# Minibinder design against a bacterial pyridoxamine 5'-phosphate oxidase

Target sequence: MSREFSLAEFGNASPELAEAGRRLLYQFGVGLAFLGTVRPDGGPRLHPICPLLSGEELLAFIHPSPKRDDLGRDGRYAMHSFPCPENEDAFYVSGHAVPVTDDARRRAAAAQFLSERGLTSAPEGFETERLYEFFVERCLWTVTSGHGDWDPRHNVWRAE

Starting binder, 83 residues: GRRRDDDDDDELKDYIYDMFDFLQALALRRLKDNPDISPKELIAELLEFFQRFSSFDFDEEDLELMRKKLRKIVKEIKKRLSS

This is the structural model for those sequences.
Amino acid sequence: MSREFSLAEFGNASPELAEAGRRLLYQFGVGLAFLGTVRPDGGPRLHPICPLLSGEELLAFIHPSPKRDDLGRDGRYAMHSFPCPENEDAFYVSGHAVPVTDDARRRAAAAQFLSERGLTSAPEGFETERLYEFFVERCLWTVTSGHGDWDPRHNVWRAE
Amino acid sequence: GRRRDDDDDDELKDYIYDMFDFLQALALRRLKDNPDISPKELIAELLEFFQRFSSFDFDEEDLELMRKKLRKIVKEIKKRLSS
Repeated sequence: MSREFSLAEFGNASPELAEAGRRLLYQFGVGLAFLGTVRPDGGPRLHPICPLLSGEELLAFIHPSPKRDDLGRDGRYAMHSFPCPENEDAFYVSGHAVPVTDDARRRAAAAQFLSERGLTSAPEGFETERLYEFFVERCLWTVTSGHGDWDPRHNVWRAE
Repeated sequence: GRRRDDDDDDELKDYIYDMFDFLQALALRRLKDNPDISPKELIAELLEFFQRFSSFDFDEEDLELMRKKLRKIVKEIKKRLSS
């Protein structure tokens, strides 16, 4: 079964996990995560990325790059939040990424991208960015009481 | 960026490029939230962030290169916001 959820469907199925994801991905005021993709030889590739939580969609603009070539060939991905300054809480999500080709959706995402950054016009080269939507198949939210917590709580979710 | 070969240096350069892309986004957001933050203070915050989350032991040469790039980023952002 190819079970994947939009962020909206994920949020309806698990509102607490979706809220945690928003908080942890946006902990620095803009979206930040590590993105894992699948290399041509099947090995992992890992890069920082700035995801965009646009309404009910998990998105990112991705410049021409090896990681984008990976997604064009094999849409499987994983994202992990960056380390928290004050604790070891973490948000992990995986699933499949799909390019967004609808102009209206791209314009809306671009407007949010600019707004979050306080920009009135697109950065140089923005037109070469491809917009991807990241569907959710698996999620893990780790809750800690601080750094060095020996007994963290894990909240696991899988699409059925 | 089209990949020219498969060596590890190209992959590391792409990783560092993506990290600086994030630092630019972070700088933009910090300036939006606190327009009066000094360039020196902003650069210090960005460098601390980079060192904290990169997990690499950077030598002095690498750190100075990073500071130089961050100064350029901050200058460019402030120019764009003042126009």

The target site combined a basic patch (Arg39, Arg45, Lys67, beside His47 and His63), a hydrophobic surface (Phe28, Val30, Leu32, Pro48, Phe82) and an edge around Arg117. The binder lay across it mainly through helix 1, with support from helix 2. All structures and binding effects here are model predictions, and experiments might show otherwise.

## The basic patch and the Pro48 surface

Round 1 changed glutamate 11 to leucine and tyrosine 15 to leucine in helix 1. Predicted binding came out far weaker than for the starting design. Glu11 had formed salt bridges with the target's Arg39 and Arg45, and Tyr15 had rested on its Leu46, His47 and Pro48. The variant had no reliable pose, plausibly because leucine supplies neither the charge nor the broad ring.

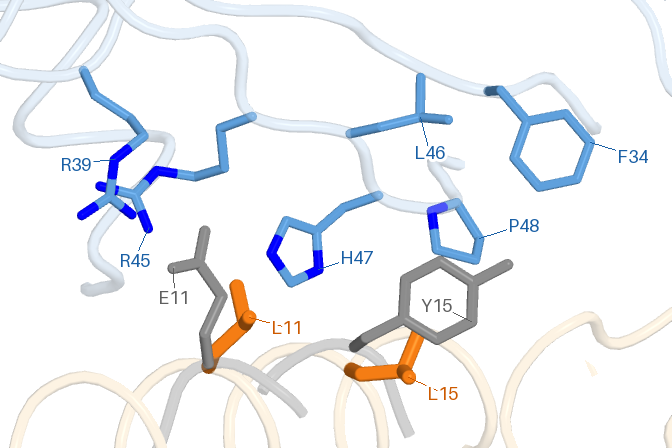
Glutamate 11 to leucine and tyrosine 15 to leucine near the target's Arg39, Arg45 and Pro48, with old side chains gray, new ones orange and target residues blue. Here and below, any dashes link polar atoms that lie close in one sampled model; the description keeps to bonds found in a majority of the models.

Upon changing methionine 19 to lysine (helix 1) and arginine 80 to methionine (helix 3) in round 2, the modelled complex formed less readily. Met19 had lain against the target's Pro48 and Phe82, while Arg80 only grazed its Leu119. No dependable pose emerged, though a charge on that nonpolar surface could be costly.

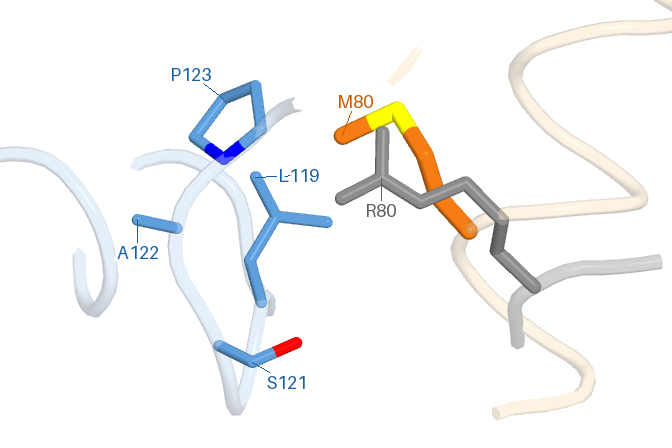
Arginine 80 to methionine near the target's Leu119, with the variant overlaid on the earlier pose.

The round 3 binder, with glutamate 11 to methionine and methionine 19 to phenylalanine, was expected to bind less avidly than the starting design. Its placement was again uncertain. Losing the acid that faced the target's arginines, or putting a rigid ring against its Pro48, could each explain this.

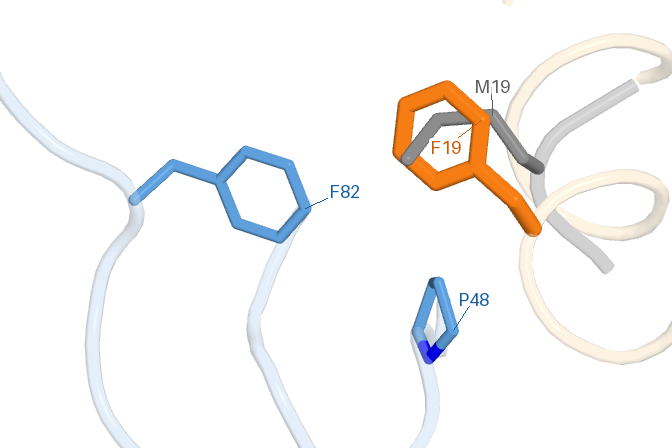
Methionine 19 to phenylalanine beside the target's Pro48 and Phe82.

With aspartate 18 to glutamate (helix 1) and phenylalanine 53 to asparagine (helix 2) in round 4, predicted binding came out stronger, and this became the running best. Glu18 kept the salt bridge to the target's Lys67 but gave up hydrogen bonds to its His47 and His63. Asn53 touched only Phe82, whereas the ring had also covered the target's Phe28 and Pro83. The pose shifted, letting the binder's Asp14 hydrogen-bond to His63 and pair with Lys67, which may have outweighed the losses.

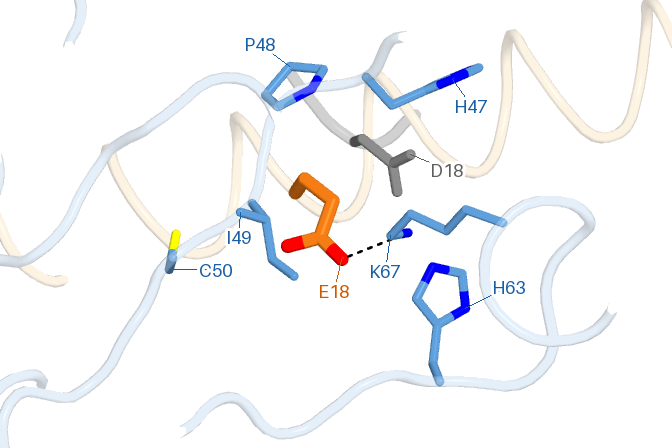
Aspartate 18 to glutamate among the target's His47, Pro48, His63 and Lys67.

## Around Arg117 and Lys67

Upon changing aspartate 21 to serine and glutamine 24 to isoleucine in round 5, the modelled complex formed less readily. In mid-helix 1, Ser21 hydrogen-bonded to the target's Arg117, replacing a salt bridge there and packing against its Cys50 and Phe113. Ile24 leaned on Arg117, which Gln24 had only brushed, but its side chain could offer no hydrogen bond.

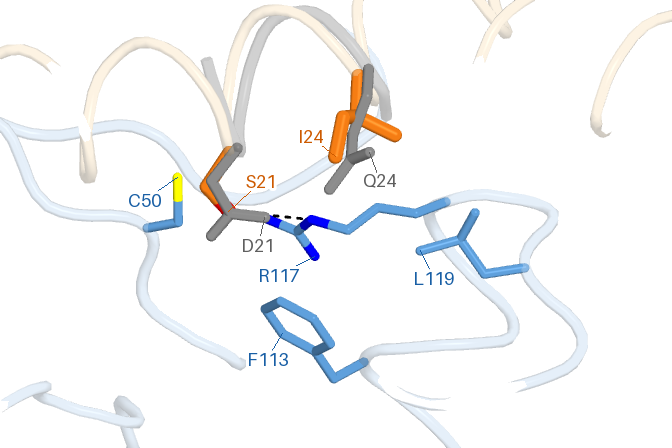
Aspartate 21 to serine and glutamine 24 to isoleucine near the target's Phe113, Arg117 and Leu119.

The round 6 binder, with aspartate 7 to leucine and alanine 25 to serine in helix 1, was expected to bind less avidly than the running best. Neither residue at position 7 held a lasting contact, and Ser25 met the target's Val30 as alanine had. The contacts left the decline unexplained.

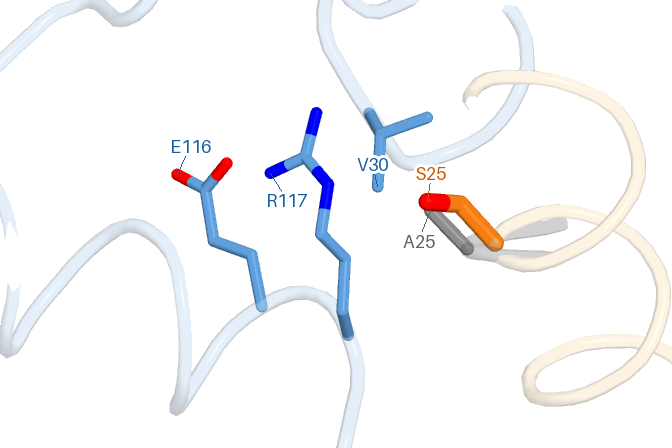
Alanine 25 to serine near the target's Val30 and Arg117.

With aspartate 14 to threonine and aspartate 21 to glutamate in round 7, predicted binding came out weaker. Thr14 touched the target's His47 and Lys67 but lost the His63 hydrogen bond and the Lys67 salt bridge. Glu21 left Arg117 and approached the target's Glu129, where like charges probably repelled.

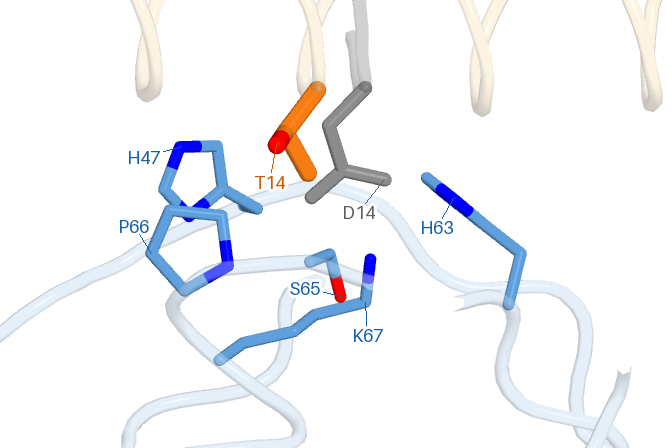
Aspartate 14 to threonine beside the target's His47, His63 and Lys67.

Upon changing aspartate 7 to glutamate and aspartate 21 to serine in round 8, the modelled complex formed more readily, giving a new running best. Glu7 had no persistent contact. Ser21 again hydrogen-bonded to the target's Arg117, and the binder's Gln24 now bonded to that residue's backbone. Because round 5 shared Ser21, the difference lay in keeping Gln24, adding Glu7, or both.

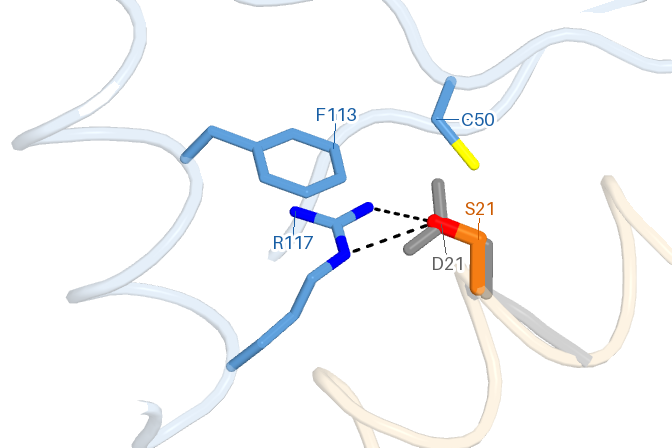
Aspartate 21 to serine near the target's Cys50, Phe113 and Arg117.

## His63 and the hydrophobic surface

The round 9 binder, with tyrosine 17 to histidine (helix 1) and leucine 63 to phenylalanine (helix 3), was expected to bind about as avidly as the running best, which was retained. Like tyrosine, His17 lay against the target's His63 and hydrogen-bonded to its Glu129, suggesting that either polar ring served. The binder's position 63 stayed off the interface.

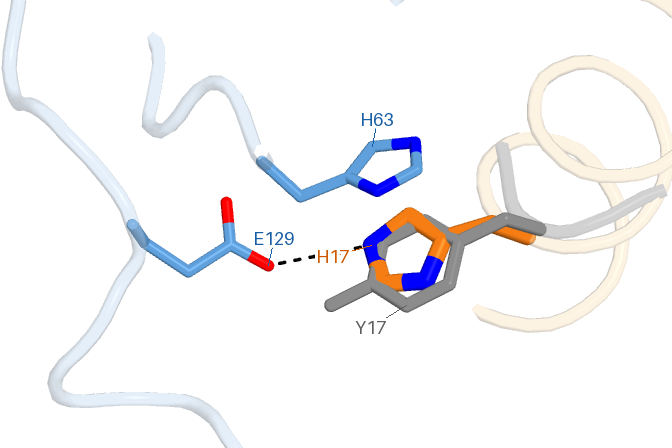
Tyrosine 17 to histidine beside the target's His63 and Glu129.

With phenylalanine 22 to glutamine and alanine 25 to leucine in round 10, predicted binding came out weaker. Phe22, in helix 1, had covered the target's Phe28, Val30 and Leu32. Gln22 kept Leu32 and reached the backbone of the target's Ala33 and Ile49, while Leu25 added a contact with Cys50. The binder's Met19 lost its hold on Pro48, so the new contacts may have disturbed the helix's seating.

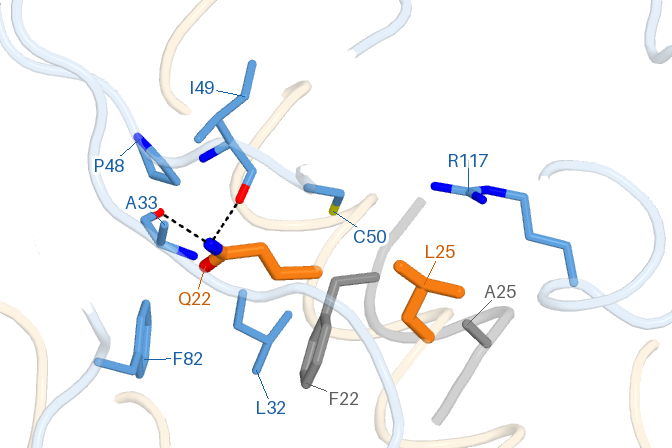
Phenylalanine 22 to glutamine and alanine 25 to leucine near the target's Leu32, Ile49 and Cys50.

Upon changing aspartate 10 to leucine and tyrosine 17 to histidine in round 11, the modelled complex formed about as readily, and the running best stood. Leu10, early in helix 1, touched the target's Pro66 as aspartate had, suggesting that charge mattered little there. His17 again kept the His63 and Glu129 contacts.

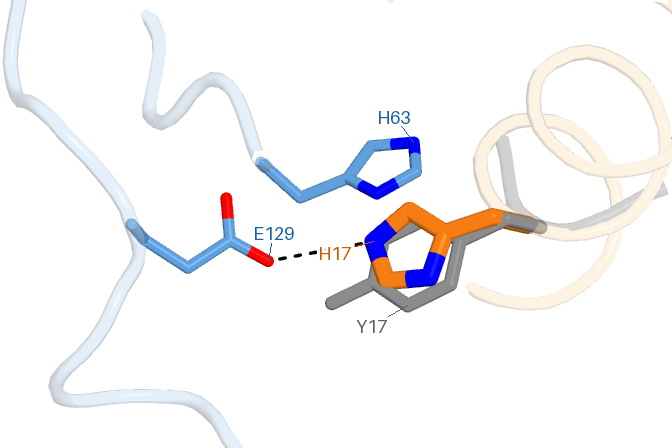
Tyrosine 17 to histidine with the target's His63 and Glu129.

## Along helix 1

The round 12 binder, with glutamate 11 to aspartate and leucine 28 to valine, was expected to bind less avidly than the running best. Asp11 held the target's Arg45 but lost Arg39, probably for lack of reach. Val28 kept the target's Arg117 but left Gly118, and the binder's Ser21 and Gln24 lost their hydrogen bonds to Arg117.

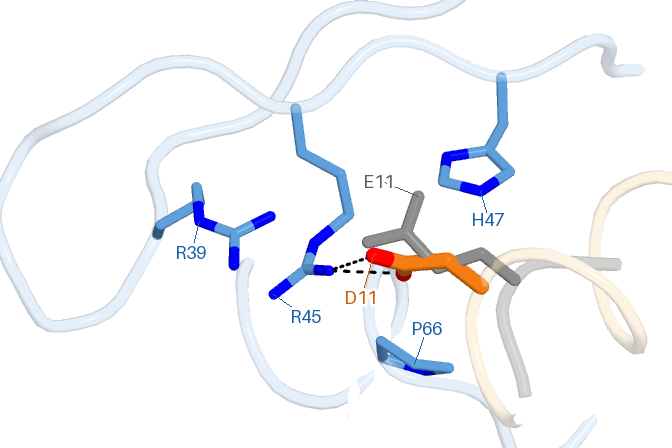
Glutamate 11 to aspartate near the target's Arg39, Arg45 and His47.

With aspartate 10 to glutamate and phenylalanine 22 to alanine in round 13, predicted binding came out about equal to the running best, which remained. Glu10 still touched the target's Pro66. Ala22 kept only Leu32, but the binder's Leu26 and Met19 picked up the target's Phe28 and Phe82 respectively, perhaps compensating. Losing the ring therefore seemed insufficient to explain round 10.

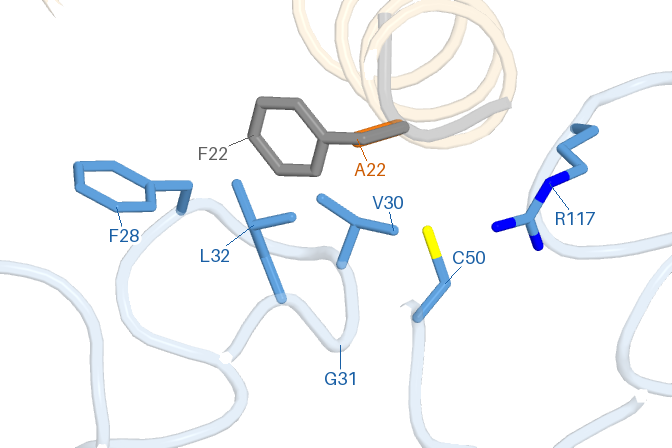
Phenylalanine 22 to alanine facing the target's Phe28, Val30 and Leu32.

Upon changing glutamate 11 to aspartate and glutamate 18 to glutamine in round 14, the modelled complex formed less readily. Asp11 again missed the target's Arg39. Neutral Gln18 traded the Lys67 salt bridge for a hydrogen bond to the backbone of the target's Cys50. Either lost charge pair could have contributed.

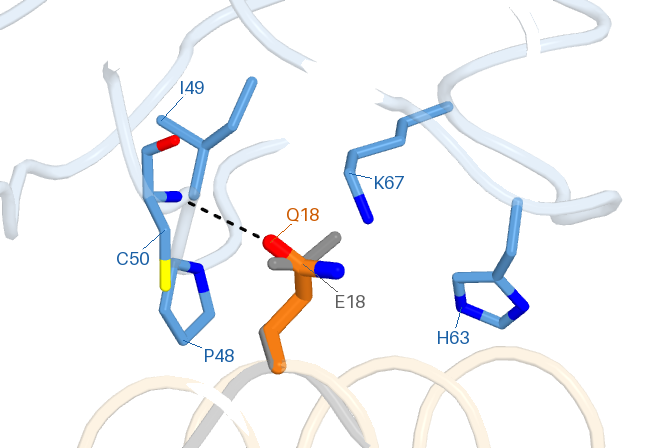
Glutamate 18 to glutamine near the target's Pro48, Cys50 and Lys67.

The round 15 binder, with leucine 28 to asparagine (helix 1) and isoleucine 77 to aspartate (helix 3), was expected to bind more avidly and became the running best. Asn28 stayed against the target's Arg117 but left Gly118, and position 77 had no stable contact before or after. The binder's Ser21 lost its backbone hydrogen bond to Arg117, so the contacts did not account for the gain.

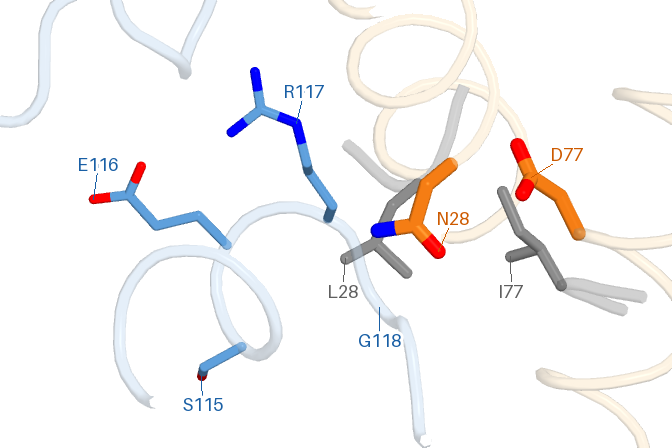
Leucine 28 to asparagine and isoleucine 77 to aspartate, with the target's Ser115 to Gly118.

## The resulting complex

The best design overall carried the substitutions of rounds 4, 8 and 15. It was predicted to bind far better than the start, with a confidently modelled interface in which its Glu7 now paired with the target's Arg39.

Final sequence: GRRRDDEDDDELKDYIYEMFSFLQALANRRLKDNPDISPKELIAELLEFFQRNSSFDFDEEDLELMRKKLRKIVKEDKKRLSS

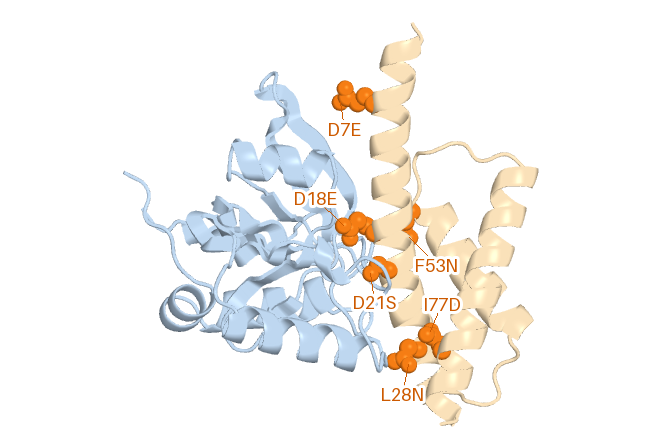
The whole final complex, with the target pale blue, the binder pale orange and side chains that differ from the start as orange spheres.

## What the target wants

The predictions favored an acidic face on helix 1: Glu11, long enough to reach both Arg39 and Arg45 of the target, with Asp14 and Glu18 at its Lys67. The binder's Tyr15 and Met19 covered the target's Pro48, and its Phe22 and Phe49 met the target's Phe28 and Leu32, although alanine was tolerated at 22. Position 17 accepted tyrosine or histidine, and position 10 an acid or leucine. Near the target's Arg117, the favored combination was a small Ala25 with polar Ser21, Gln24 and Asn28.

The predictions argued against shortening or neutralizing Glu11, removing the charge at 14 or 18, placing lysine or phenylalanine at 19, and extending an acid from 21 toward the target's Glu129. Because substitutions always came in pairs, each preference remains an inference.